Mutating a nanobody against a Roadblock/LAMTOR2 domain protein

The target is a Roadblock/LAMTOR2 domain-containing protein from the Asgard group, the archaea regarded as the closest known relatives of eukaryotes.

Target sequence: MVNTIKRTIRIIQSNYPSIRGACVFTSEGRIAFQTENMQLGSDASRLLQVWQQNQKEFTIKHLNFVTALRDKNSFVGINPSGATSIICGTGRGTWYVAVFVPMDVDKTSILKECQRAAKSIESTTSIFSI

The binder is a nanobody of 116 residues, numbered sequentially along the chain shown rather than by an antibody scheme.

Starting nanobody: EVQLVESGGGLVQAGGSLRLFCAASGFTVSTNIMAWLRQAPGKRREWVALILPDGSIYYADSVKDRFTISRDNAKNTVSLQMNSLKPEDTAIYFCARLDPRLRLLWGQGTQVTVSS

This is the structural model for those sequences.
Amino acid sequence: MVNTIKRTIRIIQSNYPSIRGACVFTSEGRIAFQTENMQLGSDASRLLQVWQQNQKEFTIKHLNFVTALRDKNSFVGINPSGATSIICGTGRGTWYVAVFVPMDVDKTSILKECQRAAKSIESTTSIFSI
Amino acid sequence: EVQLVESGGGLVQAGGSLRLFCAASGFTVSTNIMAWLRQAPGKRREWVALILPDGSIYYADSVKDRFTISRDNAKNTVSLQMNSLKPEDTAIYFCARLDPRLRLLWGQGTQVTVSS
């Protein structure tokens, strides 16, 4: 499981070199994989709470963000003074893929890839949990 | 065709006030996250104030209680009232639209210089 997740993240980072870090976690906030430069720890649970509660301002890794996009499968937080954004995607809401990217880049394709990665992990996990 | 144009900058003594204006064209300010940022010479860009579509307002700690962001939806403008100015407020001030999917949209900036 973890090796499959690592491969998935490696492919995304190869395709999108602007990604500064990645973290994969469950709906309970349990981290399955995180890169050295995106070790969320308890901030994974905080991000899910921000998403669920529709919070407009929040702190992750001691950085202040404003919620810029929030829907069922997509979340984008922008740090207005910094050069970073946090992008998080899910498929069915059981697995989440989050990345840091520079704030001044087109984030559309990266968000879609986070959602695709989460959907792939969810499908693999569902098969094994039968 | 999408533009932000700042104005109202200038030279002012410490303790003084200035009001900055940002005119937007090609999009509506009231349905977007609008911000003021600033950049002093040799320093990183920093945020100053935010106004969200729902009217929620946030300030950086360094300007809280001295600066006031507002918008005029009829004129499609955003303003920044700056009171009790300090020399450390000297910077180029930028109006910006923060887009969740696209690159940031910035104005050209307006210079604010606060003399001691």
């Amino acid at each position: 499981m973890v090796n499959t997740i690592k491969r998935t993240i490696r492919i995304i980072q190869s395709n999108y070199p602007s990604i500064r870090g990645a973290c994969v976690f469950t709906s309970e906030g349990r981290i399955a994989f995180q890169t050295e430069n995106m070790q969320l720890g308890s901030d994974a649970s905080r991000l899910l709470q921000v998403w669920q509660q529709n919070q407009k301002e929040f702190t992750i890794k001691h950085l202040n963000f404003v919620t810029a996009l929030r829907d069922k499968n997509s979340f984008v937080g922008i740090n207005p003074s910094g050069a970073t954004s946090i992008i998080c995607g899910t498929g069915r809401g059981t697995w989440y893929v989050a990345v840091f990217v520079p704030m001044d880049v087109d984030k559309t394709s990266i968000l879609k890839e986070c959602q695709r990665a989460a959907k792939s992990i969810e499908s693999t996990t569902s098969i094994f949990s039968i | 065709e999408v533009q932000l144009v700042e104005s109202g900058g200038g030279l002012v003594q410490a303790g003084g006030s200035l009001r900055l204006f940002c005119a937007a064209s090609g999009f509506t300010v009231s349905t977007n996250i609008m911000a003021w940022l600033r950049q002093a010479p040799g320093k990183r860009r920093e945020w100053v104030a935010l106004i969200l579509p729902d009217g929620s307002i946030y300030y950086a700690d360094s300007v809280k209680d001295r600066f006031t962001i507002s918008r005029d939806n009829a004129k499609n403008t955003v303003s920044l009232q700056m009171n009790s100015l300090k020399p450390e407020d000297t910077a180029i001030y930028f109006c910006a639209r923060l887009d969740p999917r696209l690159r940031l949209l910035w104005g050209q900036g307006t210079q604010v210089t606060v003399s001691s």

The site is a greasy patch with a charged rim. Strands supply the target's Val66, Ala68, Leu69, Val76 and Ile78, with Thr67 and Glu57 beside them. Loops add Lys56, Pro80, Ser81, Met103, Asp104, Val105 and Asp106, and a helix begins near Lys107 and Thr108. On the starting nanobody, the third loop (CDR3) does much of the touching, helped by Ile33, Trp47, Leu50 and Tyr58.

Every structure and every effect on binding here is computed by a structure prediction model judging the interface; nothing is measured. Each variant is compared with the parent sequence, the best design so far. A variant predicted to bind better becomes the new parent; otherwise the parent stays.

Q: Start with L50I + R101N. In the parent sequence, Leu50 in CDR2 rests on the target's Val66. Arg101 in CDR3 lies against Leu69 and pairs backbone to backbone with Lys107. What happens when one greasy residue replaces another and a long charged one becomes short and neutral?

A: Predicted binding is essentially unchanged, so the parent stays. Ile50 still rests on Val66. Asn101 keeps the backbone pairing with Lys107, turns to Asp106 and adds a hydrogen bond to Thr108. The likely reason is that the new polar contacts make up for the lost one on Leu69.

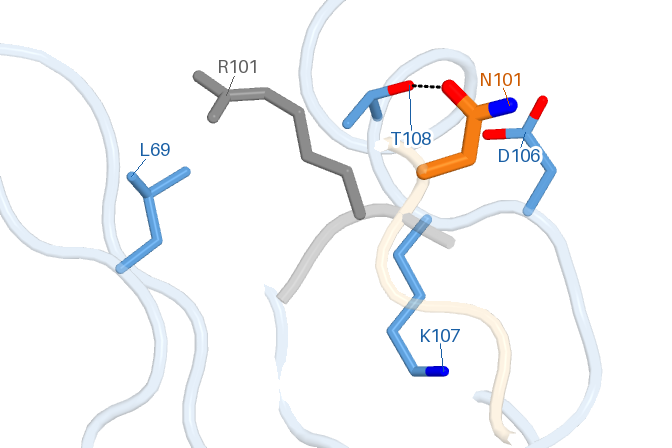
R101N beside the target's Leu69, Asp106, Lys107 and Thr108, with the old side chain gray, the new one orange and the target's residues blue. Each close-up shows one of several predicted models, with close polar atoms joined by dashes; a bond that most other predictions lack is treated as absent in the text.

Q: Now L98K + L102F, both in CDR3. Leu98 sits on the target's Ile78, and Leu102 gives a backbone hydrogen bond to Lys107. Can this loop take a positive charge at one position and an aromatic ring at the other?

A: Predicted binding is weaker. The model settles on no trustworthy pose, so there are no new contacts to describe. One plausible cause is the lysine, whose charge suits water better than greasy Ile78, but the pair is not separated here.

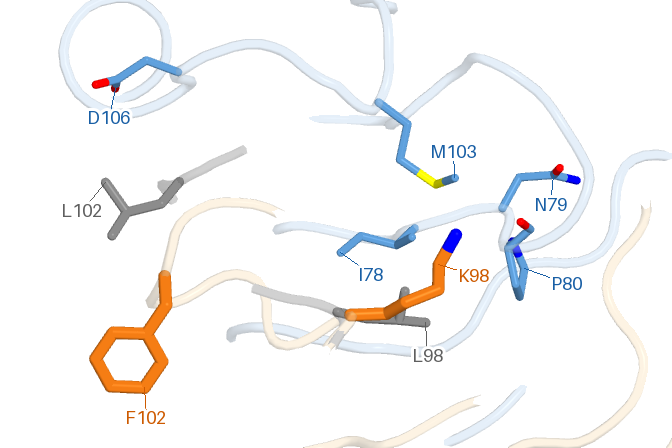
L98K and L102F laid onto the earlier design's pose, near the target's Ile78, Asn79, Pro80, Met103 and Asp106.

Q: R101N returns, this time as Y58H + R101N. Tyr58 in CDR2 lies against the target's Glu57, while Arg101 has the contacts described before. Does the new partner matter?

A: This time predicted binding is weaker, and the pose is too uncertain to read. Because R101N holds level beside L50I, Y58H is the likelier culprit, though that is an inference across two different pairs.

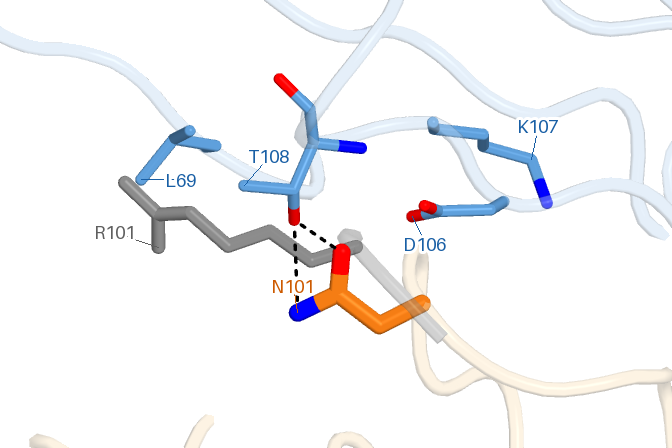
R101N beside the target's Leu69, Asp106, Lys107 and Thr108.

Q: What about Y58V + R101W? The same two residues change, and the same contacts are at stake: Tyr58 on Glu57, and Arg101 on Leu69 with its backbone pairing to Lys107. Here CDR2 loses a ring and CDR3 gains a large one.

A: Weaker predicted binding again, with no reliable pose. Tryptophan's bulk may be hard to fit at position 101, but no contacts are available to test that idea, and Y58V could share the blame.

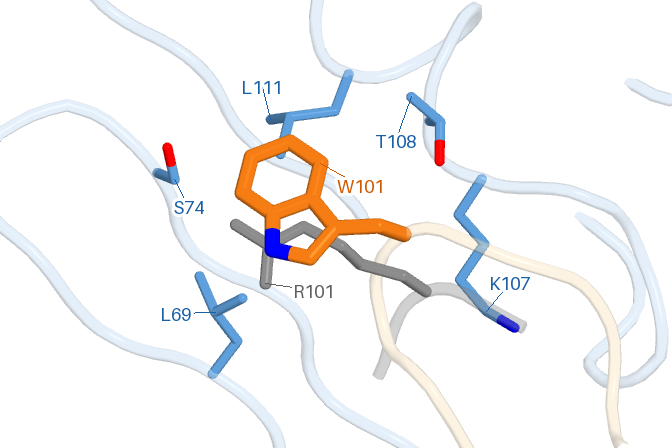
R101W beside the target's Leu69, Ser74, Lys107, Thr108 and Leu111.

Q: Consider I57K + L104F. Ile57 in CDR2 has no steady contact with the target. Leu104 in CDR3 rests on Met103. What do a charge off the interface and a ring within it do?

A: Predicted binding is stronger, and both mutations are carried forward. Lys57 still touches nothing steadily, while Phe104 reaches both Ile78 and Met103. Leu50 now also meets Ile78, Leu52 meets Val66 and Trp106 meets Asp104; in exchange, Leu98 leaves Ile78 and Arg103 loses its hydrogen bond to the backbone of Asp104. The larger greasy ring probably covers more of the patch, though the effect of Lys57 is not isolated.

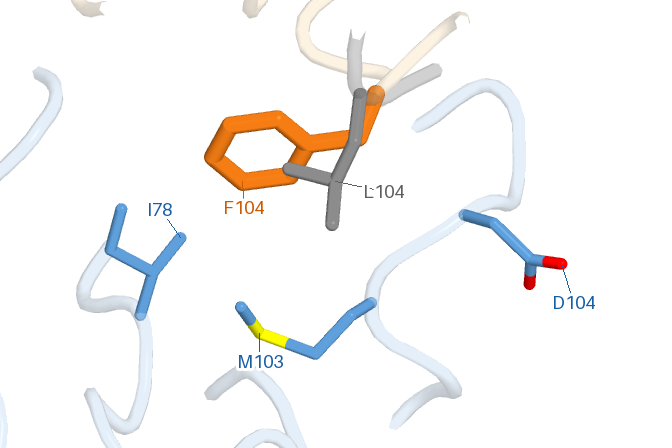
L104F beside the target's Ile78, Met103 and Asp104.

Q: In this new parent sequence, try I33S + L102F. Ile33 in CDR1 sits on the target's Ala68. Leu102 now lies against Leu69, Val76 and Lys107, and its backbone bonds to Lys107. How much rides on these two?

A: Predicted binding is far weaker. Ser33 finds no steady contact, and Phe102 is left with only a backbone hydrogen bond to Thr108. The whole pose shifts: Leu50 and Leu52 lose their greasy contacts, although Asp54 gains a salt bridge with Lys56 and Pro100 settles on Ala68 and Leu69. Lost greasy contact is the likely reason, with the blame unassigned between the two.

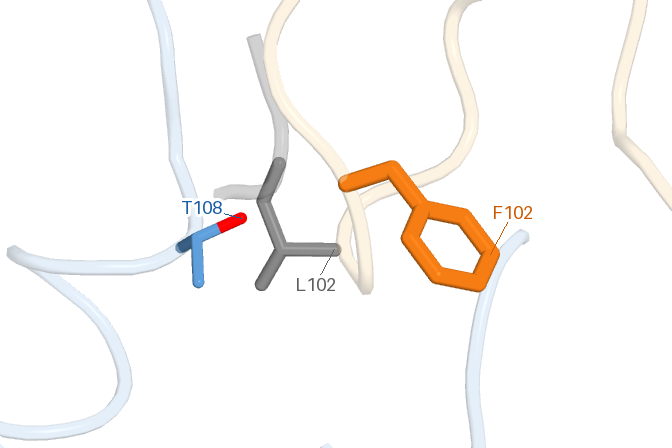
L102F beside the target's Thr108, with the old binder laid onto the new pose.

Q: Next comes I33M + R101H. Ile33 touches Ala68. Arg101 now forms a salt bridge with Asp106, and its backbone bonds to Lys107 and Thr108. Is a longer greasy residue in CDR1, paired with a histidine in CDR3, an even trade?

A: Predicted binding is weaker. Met33 does touch both Val66 and Ala68, but His101 keeps only its backbone pairing with Lys107. The pose shifts, and Leu50 loses Ile78 while Leu102 loses Val76 and Lys107. The missing salt bridge is a reasonable suspect, since histidine often carries little charge at neutral pH.

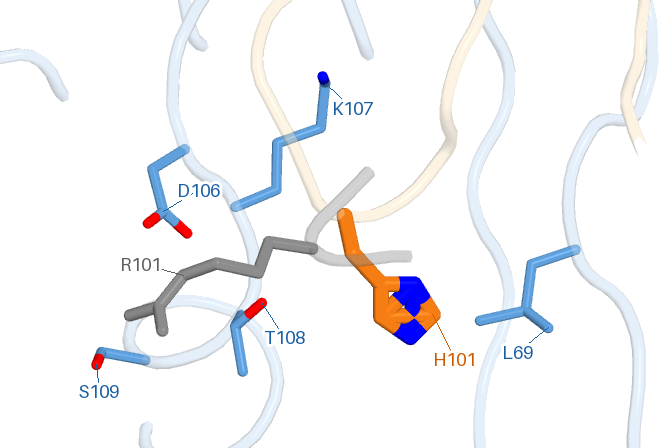
R101H beside the target's Leu69, Asp106, Lys107, Thr108 and Ser109.

Q: Y58I + L102W changes both loops. Tyr58 lies on the target's Glu57 and Val66; Leu102 covers Leu69, Val76 and Lys107, with its backbone bond to Lys107. Will more bulk at 102 fill the patch better?

A: No: predicted binding is far weaker, and the model cannot place the variant with confidence. Tryptophan is much larger than leucine and may simply not fit, but Y58I changes at the same time.

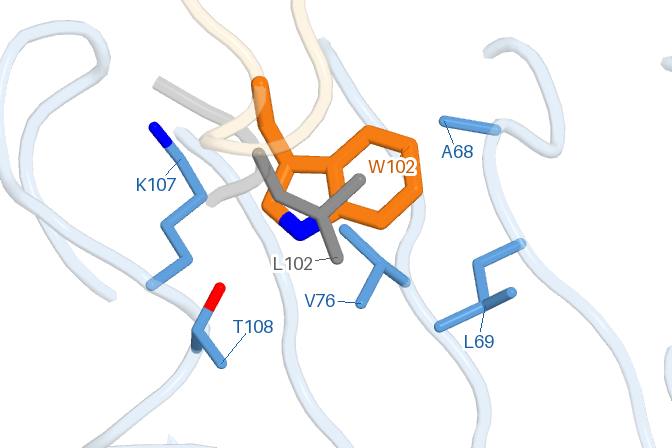
L102W beside the target's Ala68, Leu69, Val76, Lys107 and Thr108.

Q: With L102F + R103Y, the same Leu102 contacts are in play, together with Arg103, which lies along Asp104, Val105 and Asp106. Can a tyrosine stand in for an arginine beside two aspartates?

A: Predicted binding drops by a large margin, and no dependable pose emerges. Losing a positive charge next to those acidic residues probably hurts, but L102F may contribute as well.

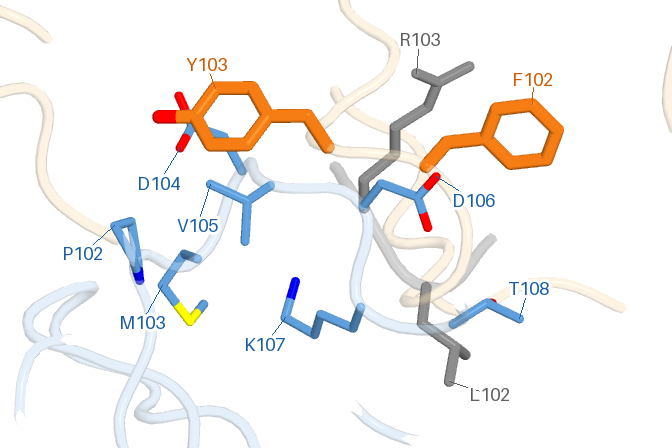
L102F and R103Y laid onto the earlier design's pose, near the target's Pro102, Met103, Asp104, Val105, Asp106, Lys107 and Thr108.

Q: Take R101K + F104E. Arg101 holds its salt bridge with Asp106 and its backbone bonds to Lys107 and Thr108; Phe104 covers Ile78 and Met103. One mutation keeps the charge, while the other turns a greasy ring into an acid. What follows?

A: Far weaker predicted binding, again without a pose to trust. The likelier cause is the glutamate, since a negative charge is poorly suited to greasy Ile78 and Met103.

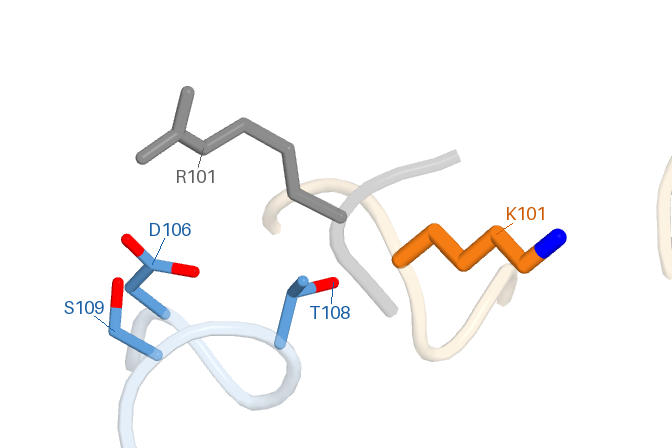
R101K beside the target's Asp106, Thr108 and Ser109.

Q: R101K appears again in L50M + R101K. Leu50 rests on the target's Val66 and Ile78, and Arg101 has the contacts just described. How does the lysine fare in this company?

A: Predicted binding is stronger, and both mutations join the parent sequence. Lys101 keeps the salt bridge with Asp106 and the backbone pairing with Lys107, but loses Thr108. Met50 keeps only Val66. As the pose shifts, Arg45 gains Pro80 and Ser81 and Trp47 swaps Ser81 for Lys56, while Ile33 leaves Ala68 and Leu52 leaves Val66. These mixed changes do not clearly explain the gain; they show only that the key charge pairing survives.

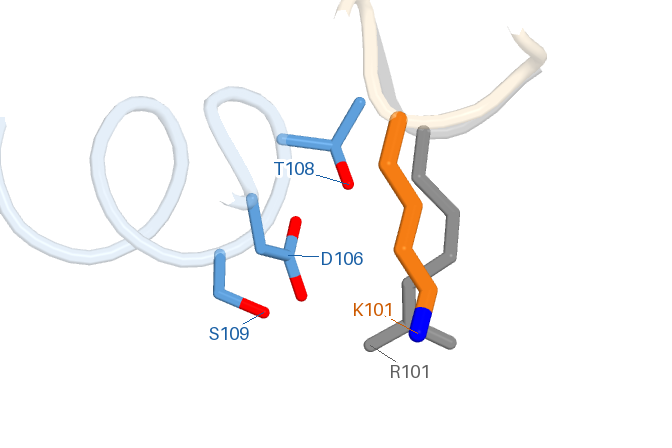
R101K beside the target's Asp106, Thr108 and Ser109.

Q: L52Y + Y58L moves a tyrosine within CDR2. In the current parent sequence, Leu52 touches nothing steadily and Tyr58 lies on the target's Lys56. Does the swap of places matter?

A: Predicted binding is stronger, and both mutations are kept. Tyr52 lies on Lys56 and Thr67, and its side chain hydrogen-bonds to the backbone of Thr67. Leu58 covers Lys56 and Val66. Ile33 returns to Ala68, Trp47 forms a backbone hydrogen bond to Ser81 and Asp54 forms a salt bridge with Lys56; Arg45 leaves Pro80 and Ser81, and Trp47 leaves Lys56. Probably each side chain now better matches its surroundings, polar at 52 and greasy at 58.

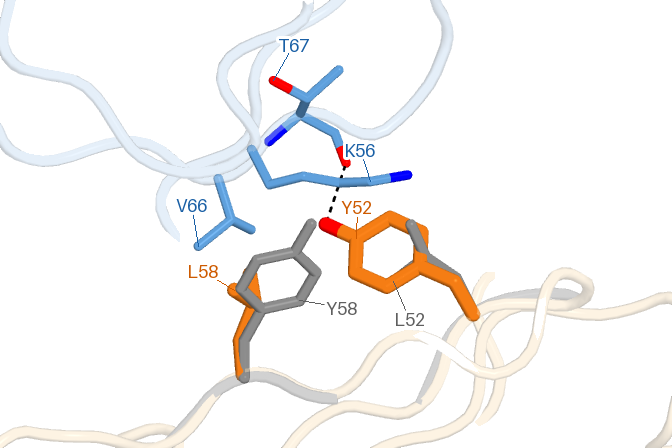
L52Y and Y58L beside the target's Lys56, Val66 and Thr67, with the old binder laid onto the new pose.

Q: What does S56Y + F104N do? Ser56 in CDR2 only grazes the target's Lys56, whereas Phe104 covers Ile78, Pro80 and Met103.

A: Predicted binding is far weaker. Tyr56 does lie on Lys56, but Asn104 trades its greasy contacts for a hydrogen bond to the target's Asp104. Leu37 gains Pro80, Pro100 gains Ala68 and the backbone of Asp99 bonds to Lys107, while Asp54 loses its salt bridge, Leu58 loses Val66 and Leu98 loses Ala68. A small polar residue in place of the ring is the likely weak point.

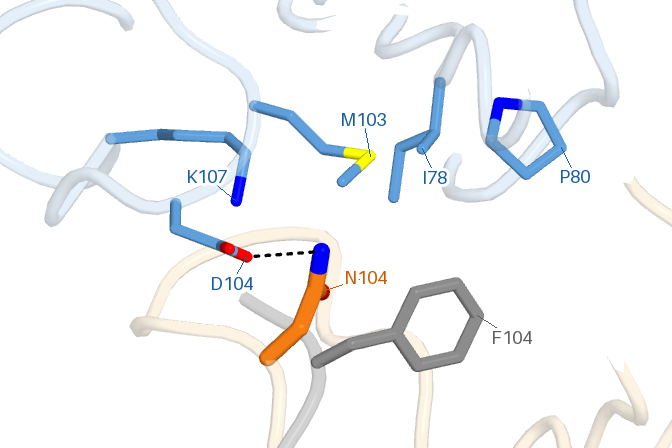
F104N beside the target's Ile78, Pro80, Met103, Asp104 and Lys107.

Q: L98R + L102I returns to two leucines of CDR3. Leu98 sits on the target's Ala68 and Ile78. Leu102 lies against Leu69, Val76, Lys107 and Thr108 and keeps its backbone bond to Lys107. Can the patch accept an arginine, or an isoleucine?

A: Predicted binding is far weaker, and the pose is not dependable. Arginine's charge is a poor match for Ala68 and Ile78, which makes it the likelier problem, but L102I is not cleared.

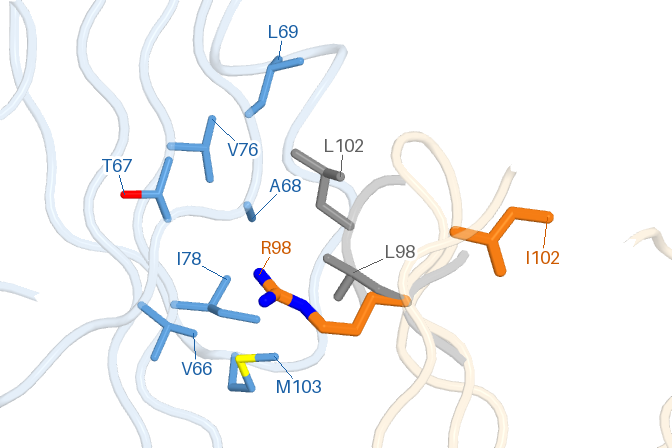
L98R and L102I laid onto the earlier design's pose, near the target's Val66, Thr67, Ala68, Leu69, Val76, Ile78 and Met103.

Q: Y52H + F104M tests two rings at once. Tyr52 has Lys56, Thr67 and its hydrogen bond to the backbone of Thr67; Phe104 has Ile78, Pro80 and Met103. Are a smaller ring and a flexible greasy chain enough?

A: Predicted binding is weaker. His52 only brushes Ala68. Met104 keeps Ile78 and Met103 and pairs with Met103 through the backbone, but misses Pro80. Lys101 gains a salt bridge with Asp106 and Arg44 touches Ser81, yet Asp61 sits near the like-charged Glu57, and Trp47, Asp54 and Leu58 lose their contacts with Ser81, Lys56 and Val66. The lost polar and greasy contacts fit the result, without singling out either mutation.

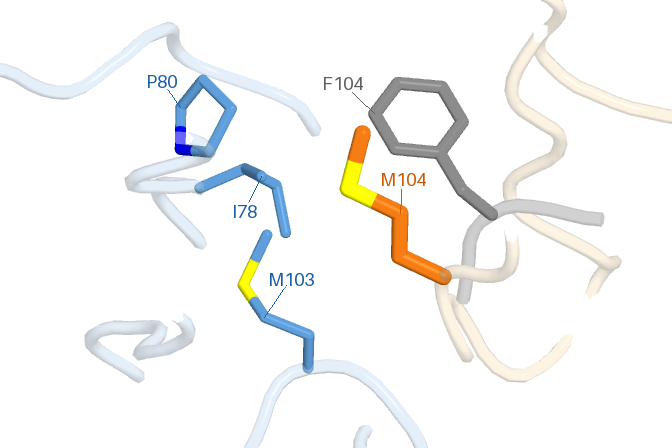
F104M beside the target's Ile78, Pro80 and Met103.

Q: L98A + F104V trims two greasy side chains. Leu98 covers the target's Ala68 and Ile78; Phe104 covers Ile78, Pro80 and Met103. What does less bulk cost?

A: Predicted binding is about level, so the parent sequence stays. Ala98 barely reaches Ile78, while Val104 holds Ile78 and Met103 and adds a backbone pairing with Met103. Trp47 exchanges its bond to Ser81 for contact and a hydrogen bond with Glu57, Lys101 gains a salt bridge with Asp106, and Tyr52 and Asp54 let go of Lys56. Gains and losses seem to balance, perhaps because both new residues remain greasy.

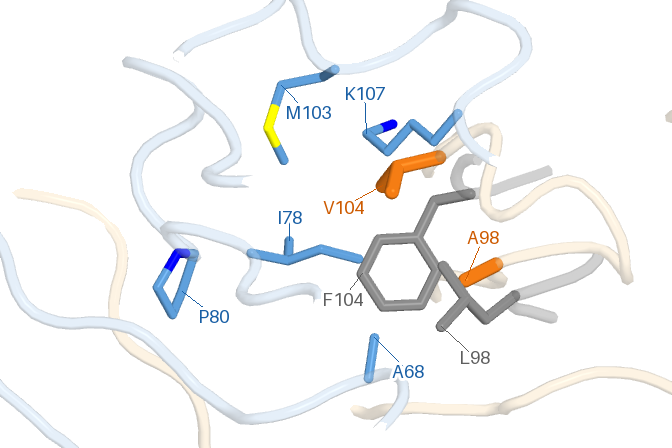
L98A and F104V beside the target's Ala68, Ile78, Pro80, Met103 and Lys107.

Q: In L58N + L98E, Leu58 gives up its place on the target's Lys56 and Val66, and Leu98 its place on Ala68 and Ile78. Is an acid at 98 any different from a base?

A: Predicted binding is far weaker, with no pose clear enough to interpret. Either sign of charge seems out of place against Ala68 and Ile78, though L58N also puts a polar group where a greasy one was.

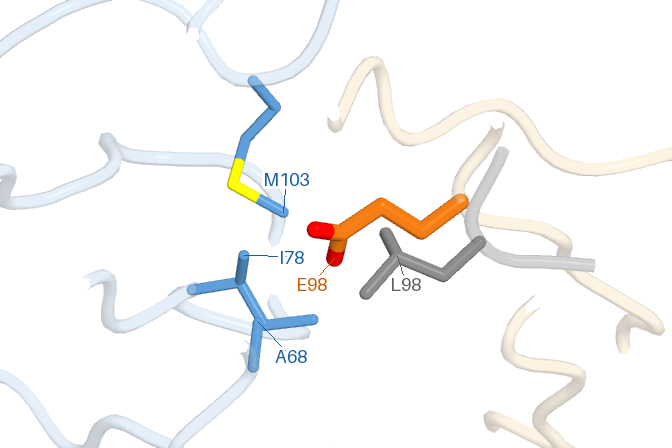
L98E beside the target's Ala68, Ile78 and Met103.

Q: Finally, K101H + L102Y. Lys101 lies on the target's Asp106 and pairs with Lys107 through the backbone. Leu102 covers Leu69, Val76, Lys107 and Thr108, with its own backbone bond to Lys107. Could two rings do these jobs?

A: Predicted binding is weaker, even though much of the contact survives. His101 hydrogen-bonds to Asp106 and keeps the backbone pairing; Tyr102 keeps its backbone bond and gains Ala68 but loses Thr108. Trp47 loses its bond to Ser81. The contacts do not fully explain the drop.

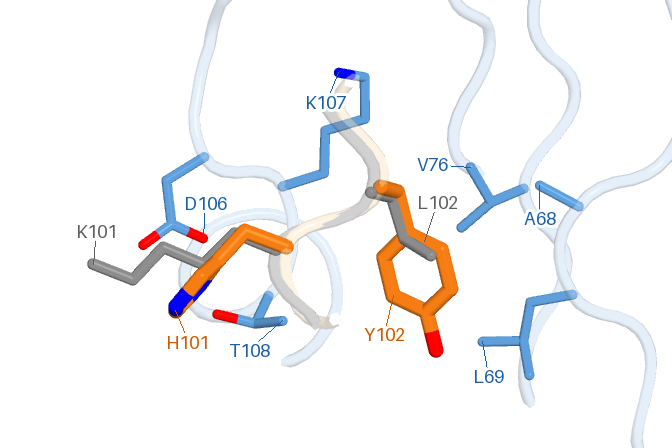
K101H and L102Y beside the target's Ala68, Leu69, Val76, Asp106, Lys107 and Thr108.

The best design therefore carries I57K, L104F, L50M, R101K, L52Y and Y58L, and its predicted binding is far stronger than that of the starting nanobody.

Best nanobody: EVQLVESGGGLVQAGGSLRLFCAASGFTVSTNIMAWLRQAPGKRREWVAMIYPDGSKLYADSVKDRFTISRDNAKNTVSLQMNSLKPEDTAIYFCARLDPKLRFLWGQGTQVTVSS

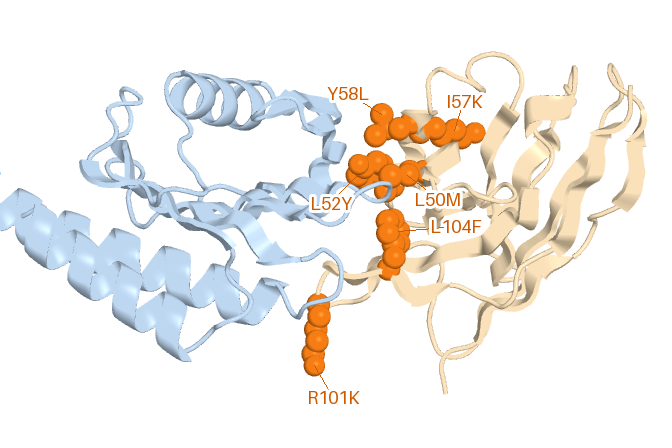
The whole final complex, with the target pale blue, the binder pale orange and the side chains that differ from the start shown as orange spheres.

What, then, does this target want from a binder? The predictions favor a greasy center with a polar, well-matched rim. At 104, phenylalanine covers Ile78, Pro80 and Met103; valine holds level alongside L98A, while the variants with asparagine or glutamate fall far. At 98, keep a greasy residue, because every variant with a charge there loses. At 102, leucine is the safest choice: phenylalanine, tryptophan, tyrosine and isoleucine all appear in weaker variants, though never alone. Ile33 on Ala68 and Met50 on Val66 complete the greasy surface.

Around the rim, the predictions favor a positive residue at 101 near Asp106, with the backbone pairing to Lys107 kept, and Arg103 beside Asp104 and Val105. Tyr52 suits Lys56 and the backbone of Thr67, Leu58 suits Val66, and Asp54 can pair with Lys56. What to avoid is charge against the greasy strands, and large rings at 102. Since the mutations come in pairs, each lesson about a single position remains an inference.